Recognition of a protein-tyrosine-phosphatase by a helical minibinder

Tyr124 of the target, a protein-tyrosine-phosphatase, lay in a loop and offered a binder both a broad aromatic ring and a backbone open to hydrogen bonding. The binder was a 91-residue miniprotein. All structures were modelled, and computation, not measurement, decided whether each change strengthened binding, weakened it or left it alone.

Target sequence: MRILMLCLGNICRSPLAEGILRNKIGNRNIEVDSAGTNGLHVGELPDPRSIEIAELNNIDITDQRSRKFITEDFDTFDAIYVMDSGNYNTVMDLARNHKDQYKVELIMNLVSPGMNQNVPDPYYGGKDGFHHVFEMLDRATDKIIEDYDRRNG

Starting binder: GPRRLNLPSFIRQAEQFAADYAAAGQKEMSRYAGELVTAFQAMNKEQDAGEMESGNYKRGRDFSKKILKVLIEQTPLKAEEARAILEEVEQ

Predicted structure:
């Protein structure tokens, strides 16, 4: 199963989501990557505040570099998890057909189906925003693992 | 200290950019203009608090410059207005 984590800049939220899930995969046939809906951070490390919160939880995300989402990602990945409604709308505008569209979901709908809860963008916030984002993504990635195990157990 | 900007005016202009780009079918430029609104709102919050040396002010300033350059380069629509704002932000 190939999973793409997607946010705006690919420096705060989606690198955390990728790192957290990768830390939980173990021997499961799951591959995870991340990207951003804009290209204004391409080539950058994750935000230092995201690196810090990951490190506090024994997760190293410093090998990641921001990249822009491309339409070929619809072919590469089986599921595309977006962080907020803005990400969702942008990716749906780029979808070529219904097959692409069915791959796209708000990541917090794994935790609270149908609620369309956003993972808020912490970029202009304080440190508490990054802790909150980590906790949300930790719960969502647990659901990814649980759902995988239910299907394959 | 740092020169205060008329960020409420810049916010209103960026909102109009988003609407004008959308009306012209330029969806990606309209999304960038929405991101510009967010950057200026973050800067305005810091400026109103007297925190123009804060990380959030600097992040907003850096990101708004990147966005304005993209708008100027990718479309003639609103380019003169975007260039005028960029000159203010860069001072």
């Amino acid at each position: 199963m190939r999973i793409l984590m997607l946010c705006l800049g690919n420096i705060c939220r989606s690198p955390l989501a990728e790192g957290i899930l990768r830390n939980k995969i173990g021997n499961r046939n799951i591959e995870v990557d991340s990207a951003g809906t804009n290209g204004l951070h391409v080539g950058e490390l994750p935000d230092p505040r995201s690196i810090e919160i990951a490190e506090l939880n024994n997760i190293d995300i410093t090998d990641q570099r921001s990249r822009k989402f491309i339409t070929e990602d619809f072919d590469t990945f089986d599921a595309i998890y977006v962080m907020d409604s803005g990400n969702y709308n942008t990716v749906m505008d780029l979808a070529r057909n219904h097959k692409d569209q069915y791959k796209v979901e708000l990541i917090m709908n794994l935790v609270s189906p149908g609620m369309n809860q956003n993972v808020p963008d912490p970029y202009y916030g304080g440190k508490d925003g990054f802790h909150h984002v980590f906790e949300m993504l930790d719960r969502a990635t647990d659901k990814i693992i649980e759902d995988y195990d239910r299907r394959n157990g | 200290g740092p020169r205060r900007l008329n960020l409420p005016s810049f916010i209103r202009q960026a909102e109009q950019f988003a609407a004008d780009y959308a009306a012209a079918g330029q969806k990606e430029m309209s999304r960038y203009a929405g991101e510009l609104v967010t950057a200026f709102q973050a800067m305005n919050k810091e400026q109103d608090a007297g925190e123009m040396e804060s990380g959030n002010y600097k992040r907003g300033r850096d990101f708004s410059k990147k966005i304005l350059k993209v708008l100027i380069e990718q479309t003639p629509l609103k380019a003169e207005e975007a260039r005028a704002i960029l000159e203010e932000v860069e001072q």

On binder helix 2, Glu28 and Arg31 formed salt bridges with target Lys68 and Asp93, Tyr32 and Glu35 met target Asn38, and Thr38 and Ala42 rested against target Tyr124. On helix 3, Asn56 and Arg59 engaged the same tyrosine loop, while Phe63 and Lys66 lay against target Leu40. Each mutant was built on and compared with the template, the best design up to that point. All changes were in the binder.

The change p.Arg4Pro was predicted to be harmless but brought no gain, and was not kept. Neither arginine nor proline at this loop position made lasting contact with the target.

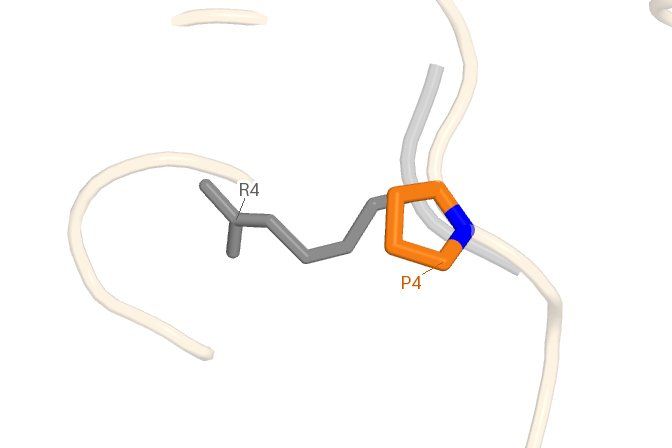
The change p.Arg4Pro, with the old side chain gray and the new one orange; target residues, blue in other close-ups, were too distant to draw. Each close-up shows one of several predicted models, with close polar atoms joined by dashes; the discussion ignores those that don't recur across predictions.

The mutant combining p.Glu28Ser, p.Thr38Tyr and p.Arg59Lys was a far poorer predicted binder. It could not be placed reliably on the target. Serine lacked the charge that had paired with target Lys68, and tyrosine added bulk beside target Tyr124. Lysine stayed positive but lacked the flat guanidinium of Arg59, a residue that had lain against target Arg49, Tyr123 and Tyr124 and hydrogen-bonded to the Tyr123 backbone. Any of these differences might have been responsible.

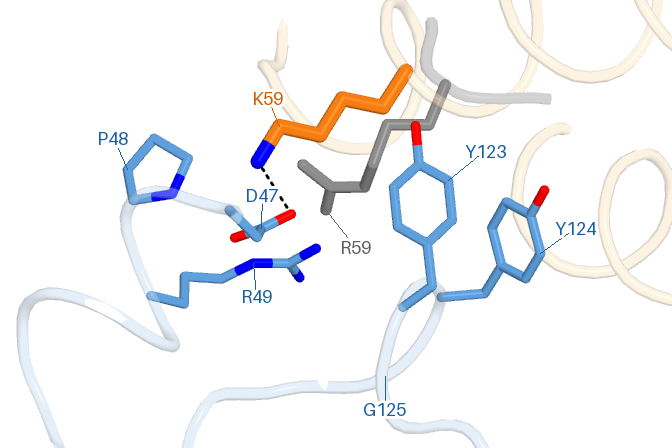
The change p.Arg59Lys near target Arg49, Tyr123 and Tyr124.

With p.Gly60Ala, in helix 3, the design came out behind in the prediction. Glycine had only grazed target Tyr124, whereas alanine pressed against it. The added methyl group may have crowded a ring that needed to lie close to the helix.

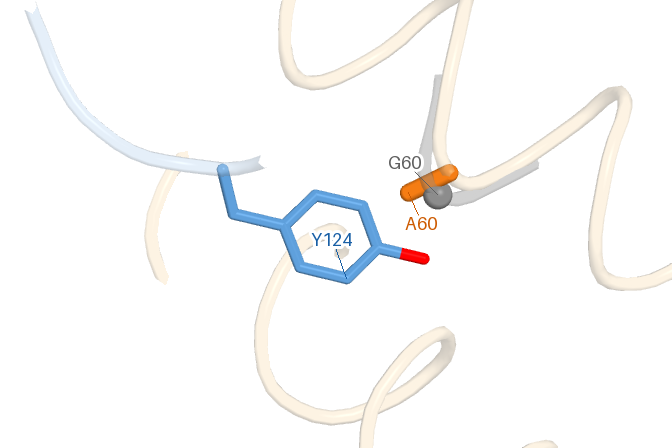
The change p.Gly60Ala beside target Tyr124.

Together, p.Glu35Val, p.Ala39Met and p.Asn56Val were predicted to be very harmful, and no dependable bound arrangement emerged. Glu35 had touched target Leu8 and hydrogen-bonded to target Asn38, and Asn56 had bonded to the backbone of target Tyr124. Valine side chains could supply neither bond, and methionine was perhaps too large where Ala39 had just reached that tyrosine.

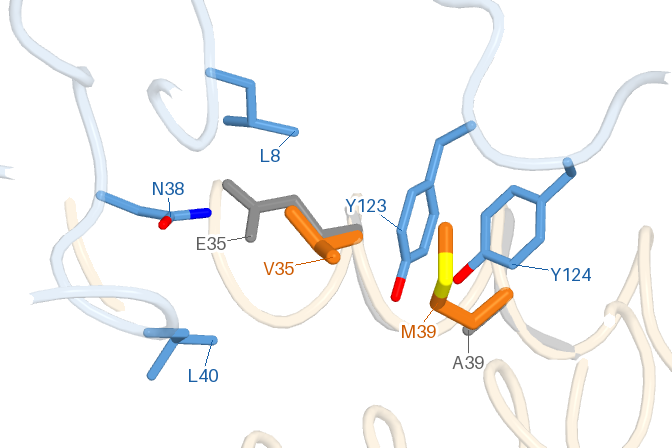
The changes p.Glu35Val and p.Ala39Met, overlaid on the template's pose, with target Leu8, Asn38 and Tyr124.

The p.Asn56Asp mutant came out about level in the prediction, and the template stood. Aspartate still lay against target Tyr124 but hydrogen-bonded to the backbone of neighbouring Gly125 instead. One backbone bond apparently substituted for the other.

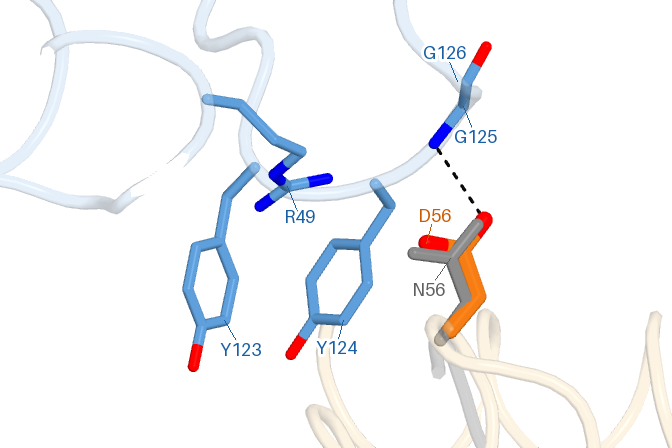
The change p.Asn56Asp beside target Tyr124 and Gly125.

With p.Arg31Tyr, p.Tyr32Ile and p.Arg59Trp, the modelled interface deteriorated sharply, leaving the binder's position uncertain. Arg31 had leaned on target Thr90 while pairing with Asp93, and Tyr32 had covered target Asn38 and Leu40. Lost charge, lost aromatic surface and a rigid indole beside the tyrosine loop were all plausible causes, which this mutant could not separate.

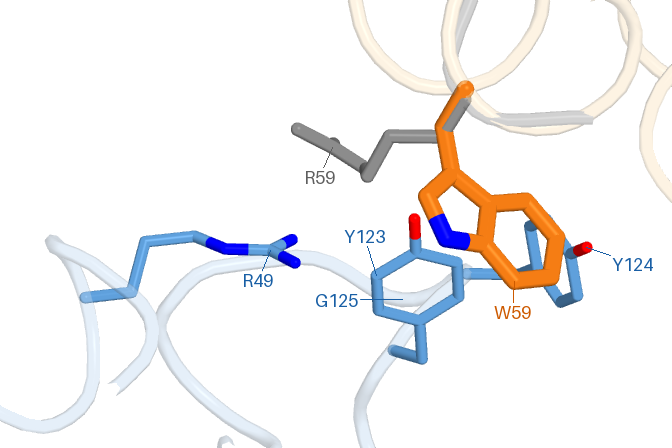
The change p.Arg59Trp, overlaid on the template's pose, with target Arg49, Tyr123 and Tyr124.

The mutant carrying p.Glu28Lys, p.Tyr32Ile and p.Asn56Asp came out far behind in the prediction. Lys28 faced target Lys68 with a like charge in place of a salt bridge, and Ile32 kept none of the tyrosine's steady contacts. Asp56 behaved as it had alone, when it was tolerated, so the damage probably arose at position 28, position 32 or both.

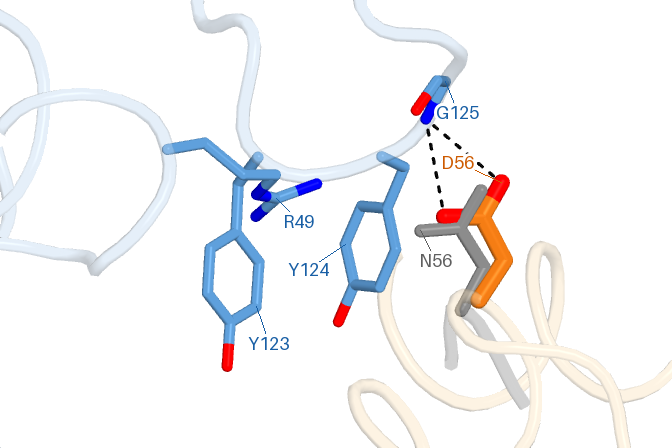
The change p.Asn56Asp with target Tyr123, Tyr124 and Gly125.

The single change p.Arg59Asp was predicted to be severely harmful. Arg59 had sat near the like charge of target Arg49, so an acid might have seemed a natural fit, yet no trustworthy complex was obtained. Arginine's long reach along the target tyrosines and its backbone hydrogen bond probably outweighed any repulsion.

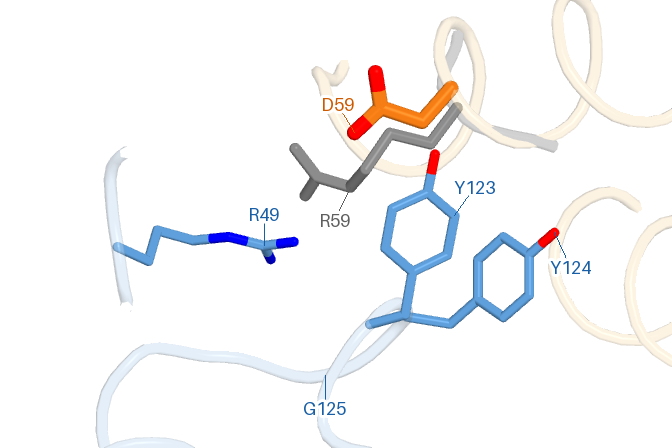
The change p.Arg59Asp, superposed on the template's pose, near target Arg49, Tyr123 and Tyr124.

Combining p.Lys27Arg, p.Arg31Lys and p.Arg59Glu gave a much poorer predicted binder with no well-defined placement. The helix 2 changes conserved positive charge near target Asp93, which Lys27 had brushed and Arg31 had paired with. The charge reversal at position 59 was the likeliest cause, given the aspartate result, although it was not isolated here.

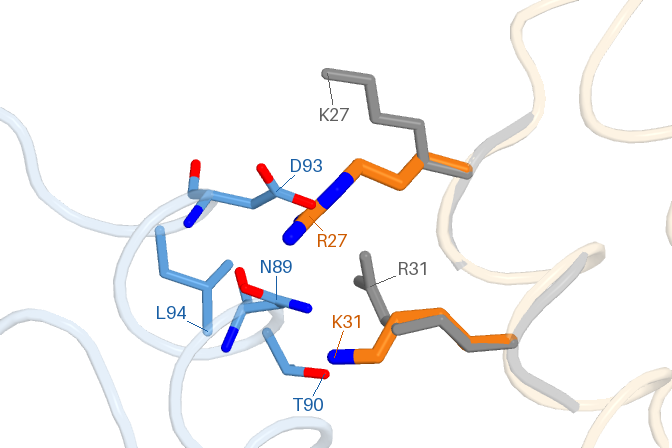
The changes p.Arg31Lys and p.Lys27Arg, superposed on the template's pose, near target Thr90 and Asp93.

With p.Asn56Val, p.Gly60Leu and p.Phe63Ser, all in helix 3, the modelled interface deteriorated greatly. The new contacts could not be established. Valine removed a hydrogen-bonding group, serine gave up the ring that had covered target Leu40, and leucine may have obstructed target Tyr124 where even alanine had been unfavorable.

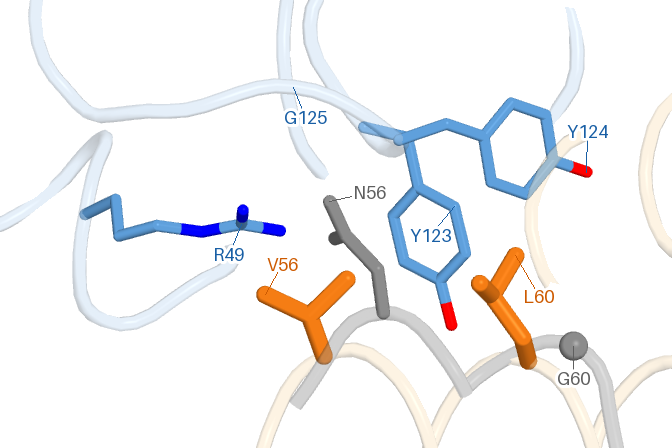
The changes p.Asn56Val and p.Gly60Leu with target Tyr123, Tyr124 and Gly125.

The change p.Lys78Leu was predicted to be neutral and was not carried forward. This loop position had no persistent target contact in either form. Elsewhere, binder Ile67 settled against target Leu40, without evident benefit.

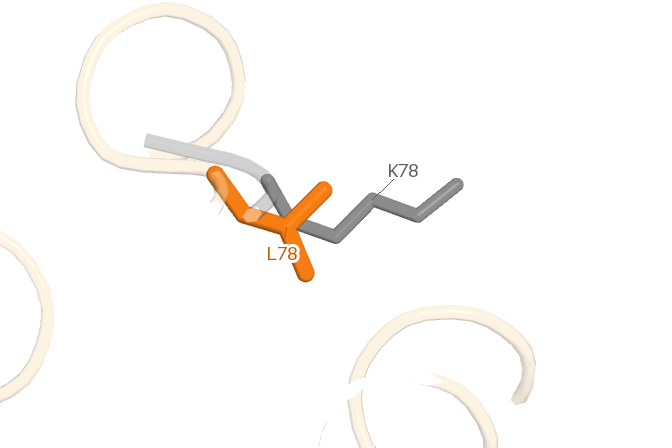
The change p.Lys78Leu, with no target residue near enough to draw.

The p.Ala42Tyr mutant was about as good a predicted binder as the template, which was retained. Tyrosine, like alanine, lay against target Tyr124, but binder Thr38, a helical turn away, lost its contact with that residue. The larger side chain seemed to redistribute packing without adding to it.

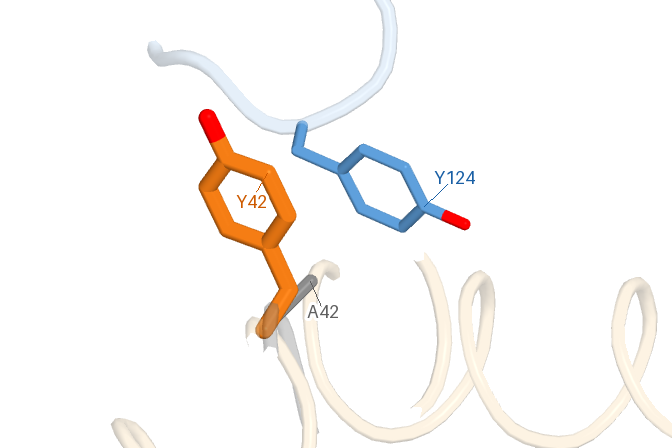
The change p.Ala42Tyr beside target Tyr124.

The mutant combining p.Asn6Asp, p.Lys45Arg and p.Ala84Arg came out ahead in the prediction and became the template. Arg45, in helix 2, made glancing contact with target Tyr124, where lysine had made no steady contact. Position 6, in a loop, and position 84, in helix 4, did not engage the target before or after. The contacts did not readily explain the gain, and no single change could be credited.

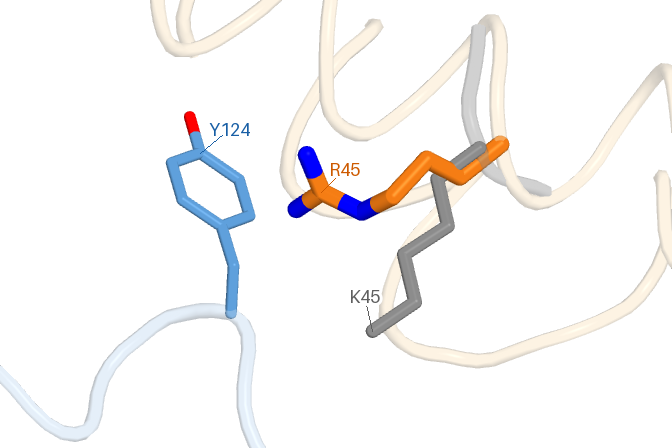
The change p.Lys45Arg beside target Tyr124.

With p.Phe63Glu, the modelled interface improved greatly, and the change joined the template. In the preceding design, phenylalanine had rested on target Leu40 and His41. Glutamate hydrogen-bonded to His41 and lay against both it and target Tyr123. Binder Lys66 also gained a hydrogen bond to that histidine, and binder Arg59 regained packing against target Tyr124. A carboxylate probably suited the polar imidazole better than a phenyl ring did, and may have helped to position the neighbouring basic side chains.

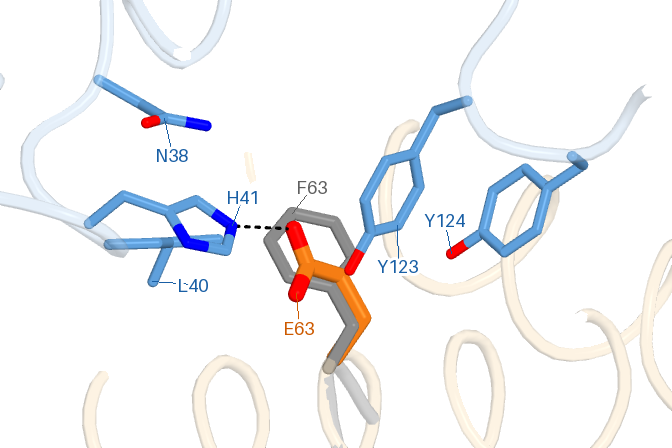
The change p.Phe63Glu among target Leu40, His41, Tyr123 and Tyr124.

Together, p.Ala39Thr, p.Asn56Asp and p.Arg59Val were predicted to be highly harmful, and the binding geometry was unresolved. Asp56 had been tolerated in the earlier template. Suspicion therefore fell on valine, which could not reproduce arginine's bond to the target Tyr123 backbone, although the branched threonine near target Tyr124 may have contributed.

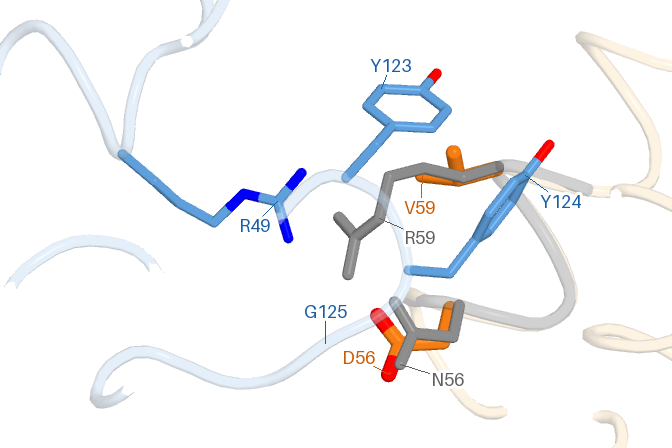
The changes p.Arg59Val and p.Asn56Asp, overlaid on the template's pose, with target Arg49, Tyr123 and Tyr124.

The p.Gly60Gln mutant came out far behind in the prediction and had no credible bound position. Glycine had left target Tyr124 just within touching distance, so glutamine presumably intruded on the ring's space, more seriously than alanine had.

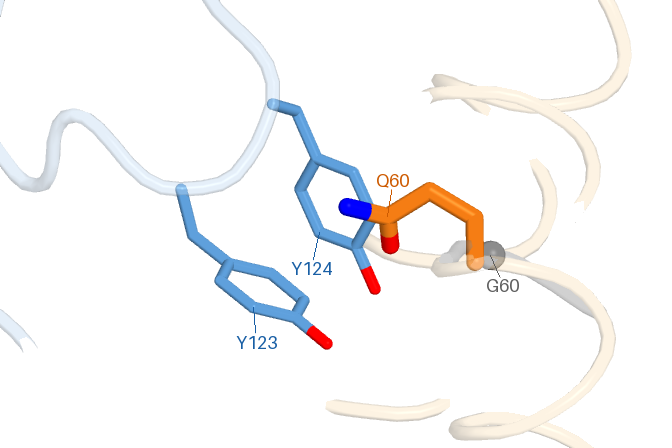
The change p.Gly60Gln, superposed on the template's pose, beside target Tyr123 and Tyr124.

The mutant carrying p.Ala42Ile, p.Asn56Leu and p.Arg59Val was a far poorer predicted binder. Each new side chain still met target Tyr124, and Val59 also met target Tyr123. However, the hydrogen bonds from positions 56 and 59 to the loop backbone were gone, as was the packing of binder Glu63 against target His41. Hydrophobic contact apparently could not replace the polar anchoring.

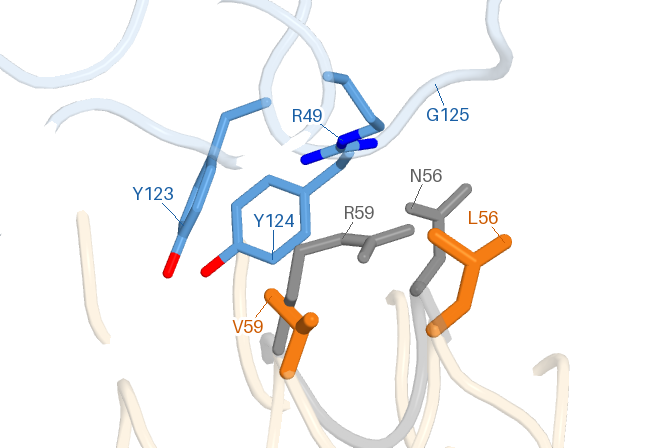
The changes p.Arg59Val and p.Asn56Leu with target Arg49, Tyr123 and Tyr124.

The best design overall carried p.Asn6Asp, p.Lys45Arg, p.Phe63Glu and p.Ala84Arg. It was a far better predicted binder than the starting design, and its interface was modelled with confidence.

Final binder: GPRRLDLPSFIRQAEQFAADYAAAGQKEMSRYAGELVTAFQAMNREQDAGEMESGNYKRGRDESKKILKVLIEQTPLKAEEARRILEEVEQ

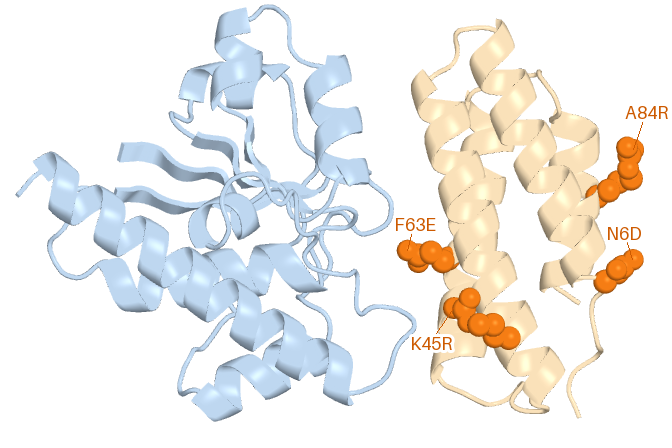
The final complex, with the target pale blue, the binder pale orange and the side chains that differ from the start as orange spheres.

The predictions favored a binder that held the backbone of the target's Tyr123 to Gly125 loop while leaving room for the Tyr124 ring. On helix 3, this meant arginine at position 59, a small hydrogen-bonding residue such as asparagine or aspartate at 56, and glycine at 60. Glutamate was strongly preferred to phenylalanine at 63, opposite target His41. Beside it, binder Lys66 reached target Leu40, His41 and Glu44, and binder Ile67 lay against Leu40.

On helix 2, the favored design kept Glu28 and Arg31 opposite target Lys68 and Asp93, Tyr32 against the target's Asn38 to Leu40 segment, and Glu35 bonded to target Asn38, although these were only ever changed in combinations. Binder Thr38 and Ala42 lined target Tyr124, and position 42 also accepted tyrosine. Asp6, Arg45 and Arg84 were supported only as a group. The predictions argued against adding a side chain at position 60 or placing an acid at 59 merely because target Arg49 was near. Less directly, they also argued against a positive charge facing target Lys68 and against trading hydrogen bonds to the loop for hydrophobic bulk.